# Exploring a nanobody interface with a phthalate dioxygenase reductase subunit

The target is the reductase subunit of phthalate 4,5-dioxygenase, or possibly one domain of it: MKKIEINSTITINDSSNNSLLETLEDQGIIAESQCRNGDCGSCRCTLVSGEVSYSTFPLAFLAPNEILPCVCKAETSLVIKDLNYQLLNDRKTKNDSK

The starting binder is a 125-residue nanobody: QVQLVETGGGLVQTGGSLRLSCKASGRDLGDYAFGWFRQAPGKERDFVAKIGWSGSDTTYADSVKGRFTISRDNASNMVYLLMNNLKPEDTAVYYCAAFPLRVRPGPDYPIYLYWGQGTQVTVSS

Residues are numbered sequentially along each chain, not by an antibody convention. All structures and effects on binding described here are computed, not measured.

The target site centres on strand residues Leu47 to Ser49 and Glu51 to Tyr54, followed by loop residues including Thr56, Phe57, Leu59 and Pro64. The binder's CDR3 loop runs along the strand, while its Ala33, Phe37, Lys50, Phe99 and Leu113 gather around target Phe57. Each candidate is built from, and compared with, the best design so far, called the parent.

## Candidate 1

Problem: What happens on changing the binder's leucine 101 to isoleucine in CDR3?

Solution: The replacement is predicted to be neutral, and the parent stays. Both residues pack against target Tyr54 and form a backbone hydrogen bond with it. Isoleucine also reaches target Ser53, with no evident advantage.

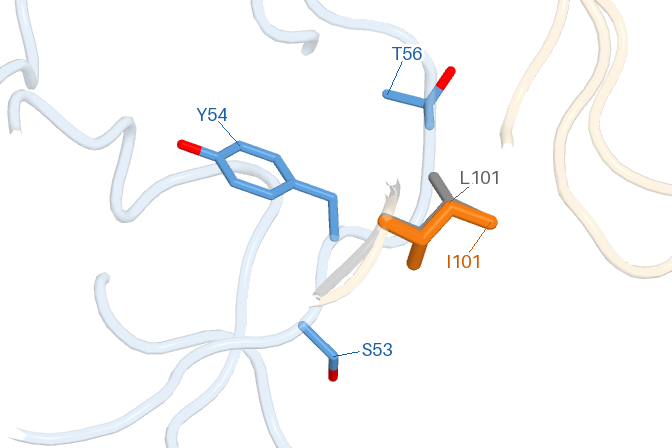
Leucine 101 to isoleucine beside target Ser53, Tyr54 and Thr56, with the old side chain gray, the new one orange and target residues blue. Here and below, any dashes link polar atoms that lie close in one sampled model; a bond that most other predictions lack is treated as absent in the text.

## Candidate 2

Problem: What is the effect of changing arginine 102 to lysine in CDR3?

Solution: The predicted effect is neutral, so arginine is kept. Arg102 forms salt bridges with target Glu51 and Glu75, whereas lysine only grazes Glu51, Val52 and Ser53. These bridges apparently contribute little, although the positive charge is preserved and could still matter.

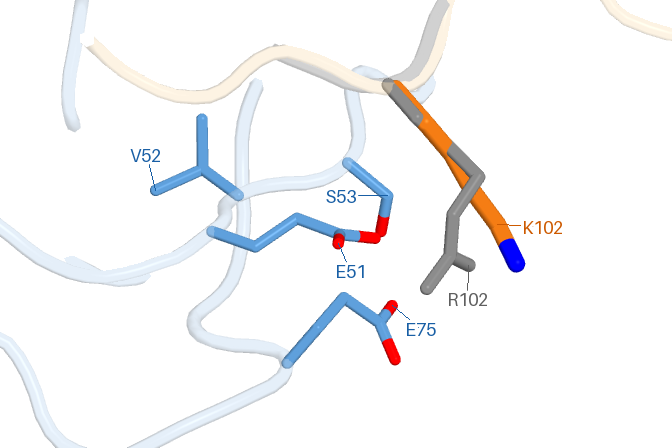
Arginine 102 to lysine near target Glu51, Val52, Ser53 and Glu75.

## Candidate 3

Problem: How does the design respond to changing glycine 35 to aspartate in CDR1?

Solution: This is predicted to be strongly deleterious and is discarded. Gly35 lies at the edge of contact with target Phe57, and the candidate yields no reliable bound arrangement. Glycine probably leaves room for the ring, where aspartate would add bulk and a buried charge.

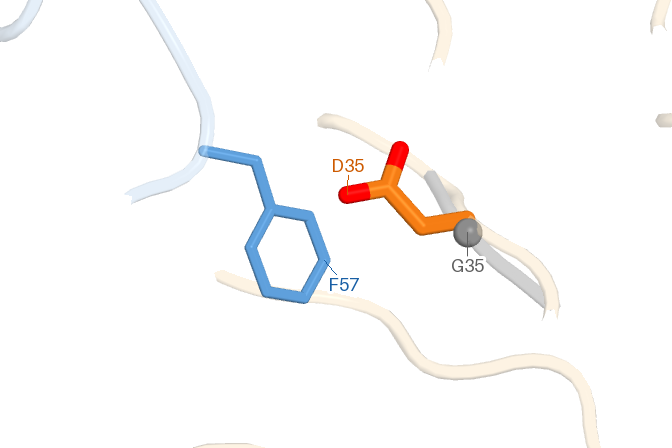
Glycine 35 to aspartate near target Phe57, with the candidate overlaid on the parent's pose.

## Candidate 4

Problem: What follows from changing valine 103 to histidine in CDR3?

Solution: The replacement is predicted to be beneficial, and this candidate becomes the parent. Like valine, histidine forms a backbone hydrogen bond with target Val52 and rests against target Tyr54. Its flat ring may suit the tyrosine, but the unchanged contacts do not establish a reason.

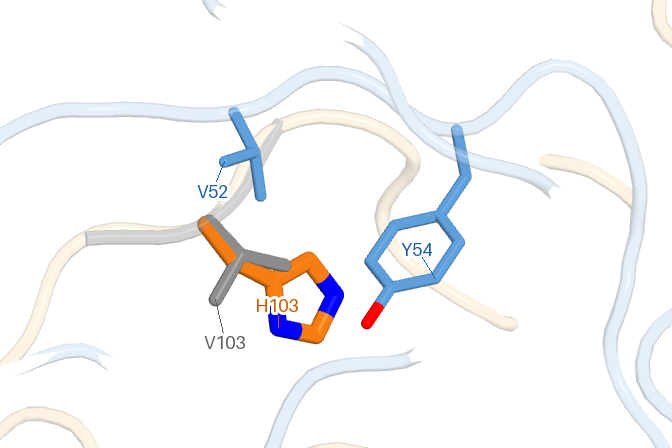
Valine 103 to histidine beside target Val52 and Tyr54.

## Candidate 5

Problem: What does changing tyrosine 112 to phenylalanine in CDR3 do?

Solution: It is predicted to be deleterious, so tyrosine remains. In the parent, Tyr112 lies against target Leu62 and Pro64 and hydrogen bonds to the backbone of Asn65. Phenylalanine holds no consistent contact, and binder Phe37 also loses target Leu59. The missing hydroxyl probably helps anchor the ring.

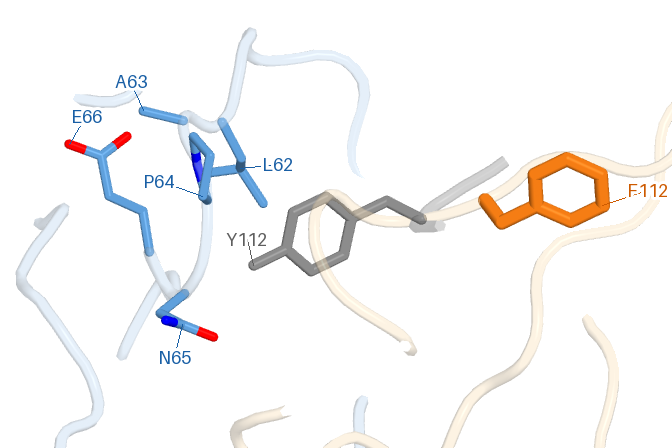
Tyrosine 112 to phenylalanine beside target Leu62, Pro64 and Asn65.

## Candidate 6

Problem: What results from changing alanine 97 to leucine and proline 105 to valine, both in CDR3?

Solution: The pair is predicted to be strongly deleterious and is dropped. In the parent, Ala97 touches target Phe57, and Pro105 sits against target Leu47, Val48 and Ser49. The candidate cannot be placed confidently on the target. Crowding at either spot is plausible, but the replacements cannot be judged separately.

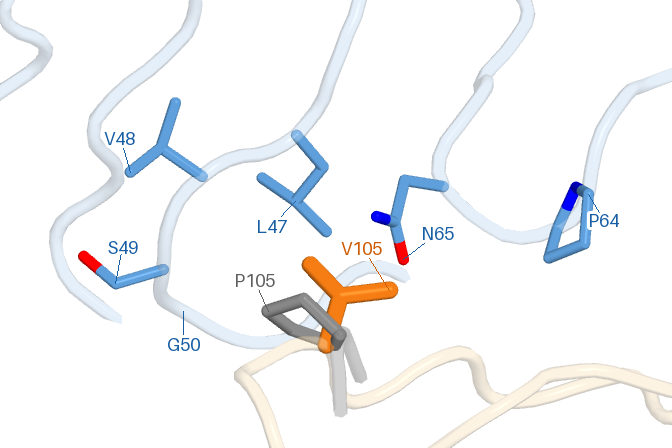
Proline 105 to valine near target Leu47, Val48, Ser49 and Gly50.

## Candidate 7

Problem: How does changing the binder's aspartate 57 to valine in CDR2 affect the design?

Solution: A deleterious effect is predicted, and aspartate stays. Asp57 only skims target Ser55 and Thr56, and valine makes no lasting contact. A hydrophobic group may suit this polar edge poorly, though such faint contacts explain little.

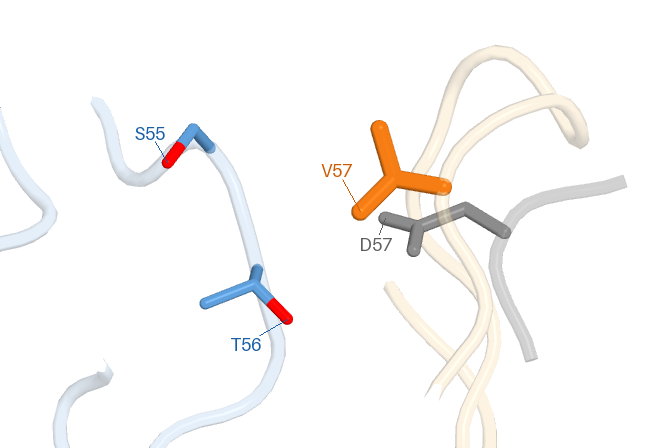
Aspartate 57 to valine near target Ser55 and Thr56.

## Candidate 8

Problem: What happens on changing proline 105 to alanine in CDR3?

Solution: This is predicted to be neutral and is not adopted. Alanine keeps the packing against target Leu47, Val48 and Ser49. Unlike proline, it has a backbone NH, and a backbone hydrogen bond with target Gly50 appears. That bond may be offset by the loss of proline's rigidity.

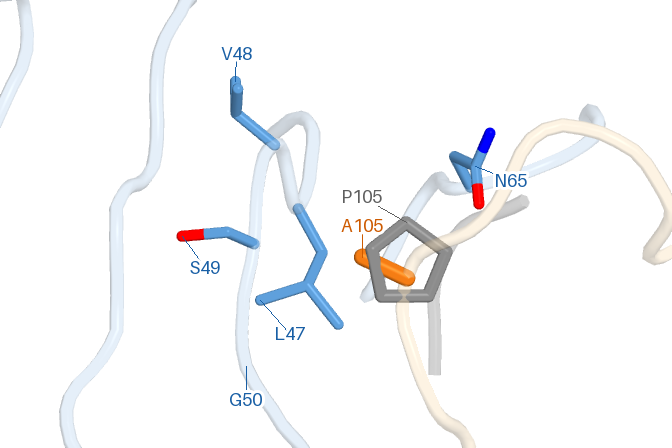
Proline 105 to alanine beside target Leu47, Val48, Ser49 and Gly50.

## Candidate 9

Problem: What is the effect of changing tryptophan 53 to lysine in CDR2?

Solution: The change is predicted to be beneficial, giving a new parent with Lys53 alongside His103. Neither residue touches the target consistently, so contacts do not explain the gain. Removing an exposed hydrophobic ring or adding positive charge could act indirectly.

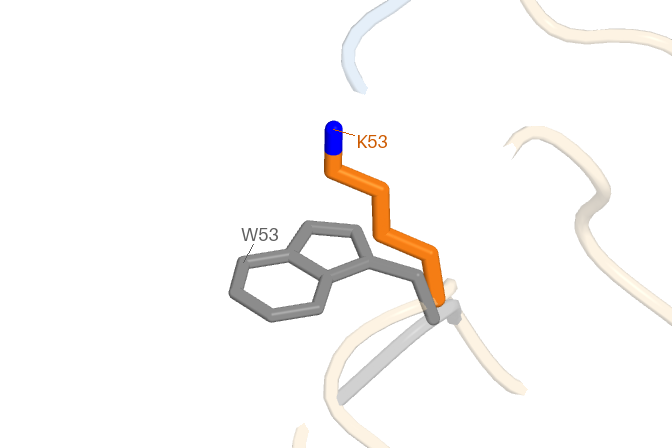
Tryptophan 53 to lysine, with no target residue close enough to be drawn.

## Candidate 10

Problem: What follows from changing histidine 103 to valine and glycine 106 to serine in CDR3?

Solution: Together they are predicted to be neutral, and the parent stands. Valine keeps the backbone bond with target Val52 and the packing on Tyr54. Serine, like glycine, bonds through its backbone to target Asn65, while binder Tyr112 loses target Leu62. The unchanged main-chain bonds may explain the tolerance.

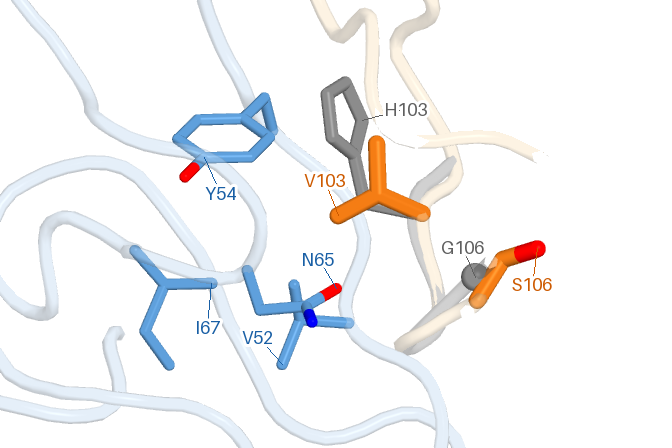
Histidine 103 to valine and glycine 106 to serine near target Val52, Tyr54, Asn65 and Ile67.

## Candidate 11

Problem: How does the design fare on changing aspartate 57 to glutamine in CDR2 and phenylalanine 99 to tyrosine in CDR3?

Solution: The combination is predicted to be strongly deleterious and is set aside. Binder Gln57, like aspartate, merely brushes target Ser55. Tyr99 retains target Phe57 and Pro58 but loses Tyr54.

Elsewhere, binder Lys50 trades its hydrogen bond to target Thr56 for a salt bridge with Asp39. Binder Ala33 and Leu101 gain contact with Thr56, while Ala97 and Tyr112 lose target Phe57 and Leu62, respectively. The added hydroxyl may disturb a snug aromatic cluster, but neither replacement is tested alone.

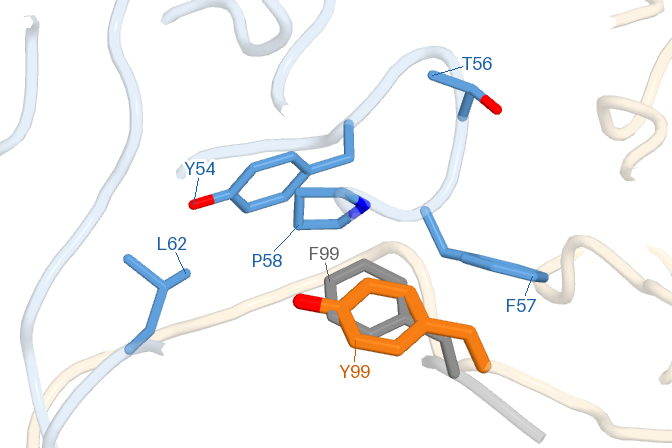
Phenylalanine 99 to tyrosine among target Tyr54, Thr56, Phe57, Pro58 and Leu62.

## Candidate 12

Problem: What results from changing phenylalanine 34 to serine in CDR1 and proline 110 to histidine in CDR3?

Solution: The prediction is deleterious, and neither is kept. Binder position 34 is only marginally in touch with target Phe57 either way. Histidine loses the packing of Pro110 on target Pro64, while binder Lys50 gains a salt bridge with target Asp39. The lost packing, or weaker internal support without Phe34, could be responsible.

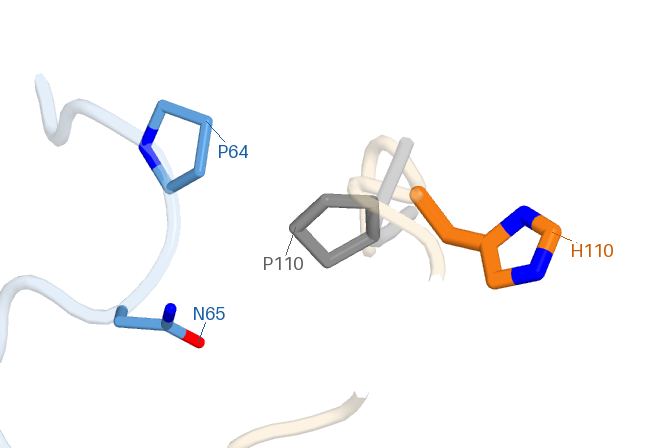
Proline 110 to histidine near target Pro64 and Asn65.

## Candidate 13

Problem: What does changing proline 105 to alanine do now that the parent carries Lys53?

Solution: It is again predicted to be neutral, leaving the parent unchanged. Alanine preserves contact with target Leu47, Val48 and Ser49 and adds the backbone bond with Gly50. Either compact residue seems to fit.

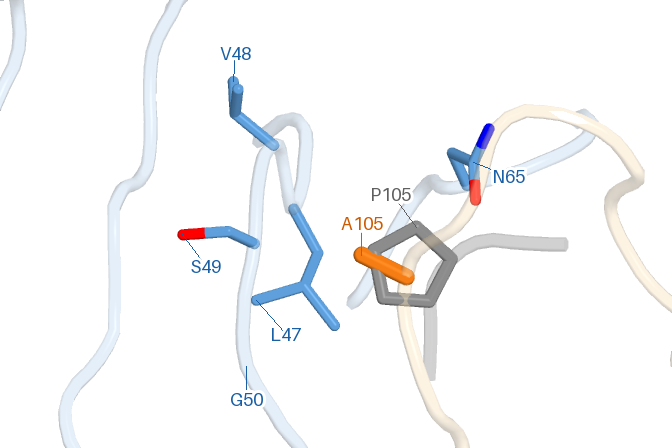
Proline 105 to alanine against target Leu47, Val48, Ser49 and Gly50.

## Candidate 14

Problem: What happens on changing proline 105 to leucine?

Solution: This replacement is predicted to be strongly deleterious, so proline stays. Leucine also forms the backbone bond with target Gly50, but keeps only Val48 of proline's packing partners, losing Leu47 and Ser49. Binder Tyr112 loses target Leu62 as well. The comparison with alanine suggests that leucine is too large to sit flush here.

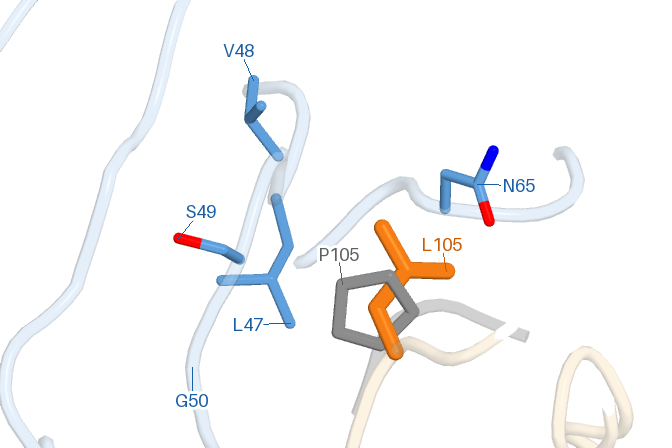
Proline 105 to leucine beside target Leu47, Val48, Ser49 and Gly50.

## Candidate 15

Problem: What is the effect of changing alanine 33 to aspartate in CDR1?

Solution: It is predicted to be deleterious and is not carried forward. Aspartate still touches target Phe57 and adds a hydrogen bond to its backbone, but binder Ala97 loses contact with that residue. Placing a charge beside the ring probably costs more than the bond returns.

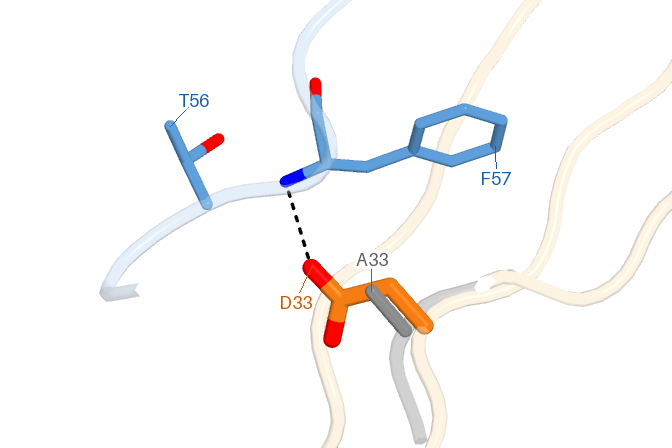
Alanine 33 to aspartate beside target Thr56 and Phe57.

## Candidate 16

Problem: What follows from changing glycine 106 to serine on its own?

Solution: A neutral effect is predicted, and glycine remains. Both residues bond to target Asn65 through the backbone, which needs no particular side chain. Since candidate 10 is also neutral, the advantage of His103 over valine may be modest or depend on the surrounding sequence.

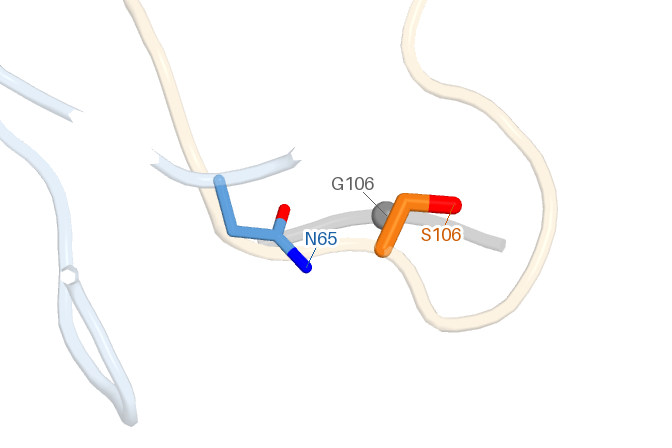
Glycine 106 to serine beside target Asn65.

## Candidate 17

Problem: How does the design respond to changing phenylalanine 99 to alanine and arginine 102 to glutamate in CDR3?

Solution: The pair is predicted to be strongly deleterious and is discarded. In the parent, Phe99 nestles against target Tyr54, Phe57 and Pro58, and Arg102 pairs with target Glu51 and Glu75. No dependable complex emerges for the candidate. Alanine would leave a cavity and glutamate would face like charges, so either or both may be responsible.

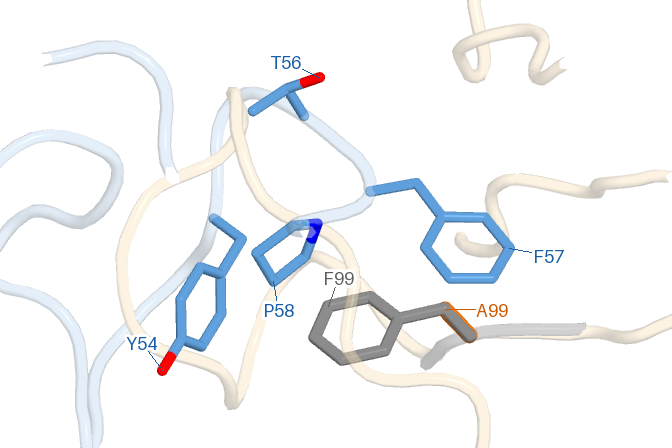
Phenylalanine 99 to alanine near target Tyr54, Phe57 and Pro58, with the candidate overlaid on the parent's pose.

## Candidate 18

Problem: What results from changing proline 100 to asparagine and proline 105 to alanine in CDR3?

Solution: The combination is predicted to be beneficial, and both are kept. Binder position 100 has no persistent target contact before or after. Ala105 retains target Leu47, Val48 and Ser49 and adds the backbone bond with Gly50. Binder Leu101 gains target Thr56, while Arg102 loses Glu75 and Tyr112 loses Leu62.

Because alanine alone is neutral in this parent, the gain appears to need Asn100, either by itself or with Ala105. Removing the prolines may let the loop settle along the target strand.

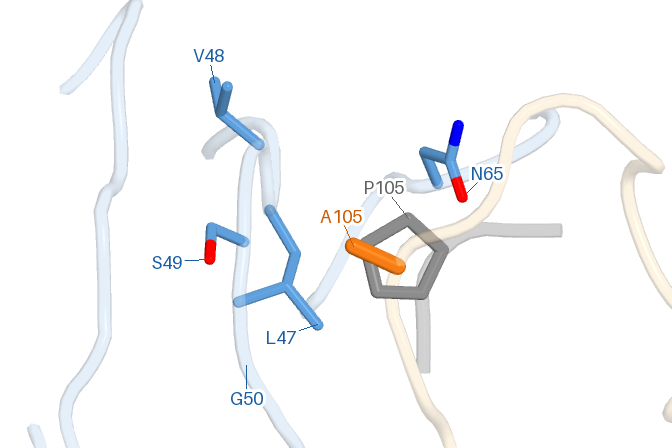
Proline 105 to alanine next to target Leu47, Val48, Ser49 and Gly50.

## The resulting design

The best design overall is candidate 18: QVQLVETGGGLVQTGGSLRLSCKASGRDLGDYAFGWFRQAPGKERDFVAKIGKSGSDTTYADSVKGRFTISRDNASNMVYLLMNNLKPEDTAVYYCAAFNLRHRAGPDYPIYLYWGQGTQVTVSS

It carries tryptophan 53 to lysine, proline 100 to asparagine, valine 103 to histidine and proline 105 to alanine. Its interface is modelled with confidence, and together these replacements are predicted to be strongly beneficial relative to the start.

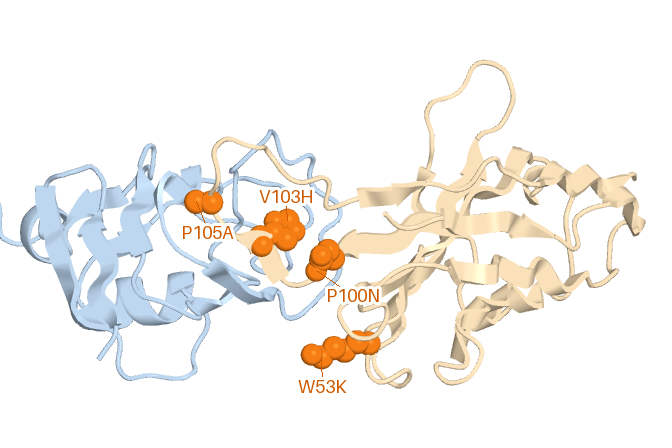
The whole final complex, with the target pale blue, the binder pale orange and the side chains that differ from the start as orange spheres.

## What this target wants from a binder

The predictions favor a largely nonpolar pocket for target Phe57, lined by binder Ala33, Phe37, Ala97, Phe99 and Leu113, with Gly35 leaving space. Binder Lys50 supplies hydrogen bonds at the rim, and Phe37 and Phe47 cover target Leu59. Aspartate at binder position 33 or 35 is disfavored. Phe99 appears worth keeping, although it is only ever replaced together with another residue.

They also favor a CDR3 whose backbone bonds to target Tyr54, Val52, Gly50 and Asn65 through binder positions 101, 103, 105 and 106. Leucine or isoleucine suits 101, histidine or valine suits 103, and glycine or serine suits 106. Position 105 needs a compact residue such as alanine or proline, with leucine best avoided. Arginine or lysine fits at 102, near target Glu51, and tyrosine is preferred to phenylalanine at 112.

Away from close contact, the predictions favor binder Lys53, Asn100 paired with Ala105, and aspartate over valine at 57. An extra hydrogen bond or salt bridge does not by itself improve predicted binding, especially when close packing is lost.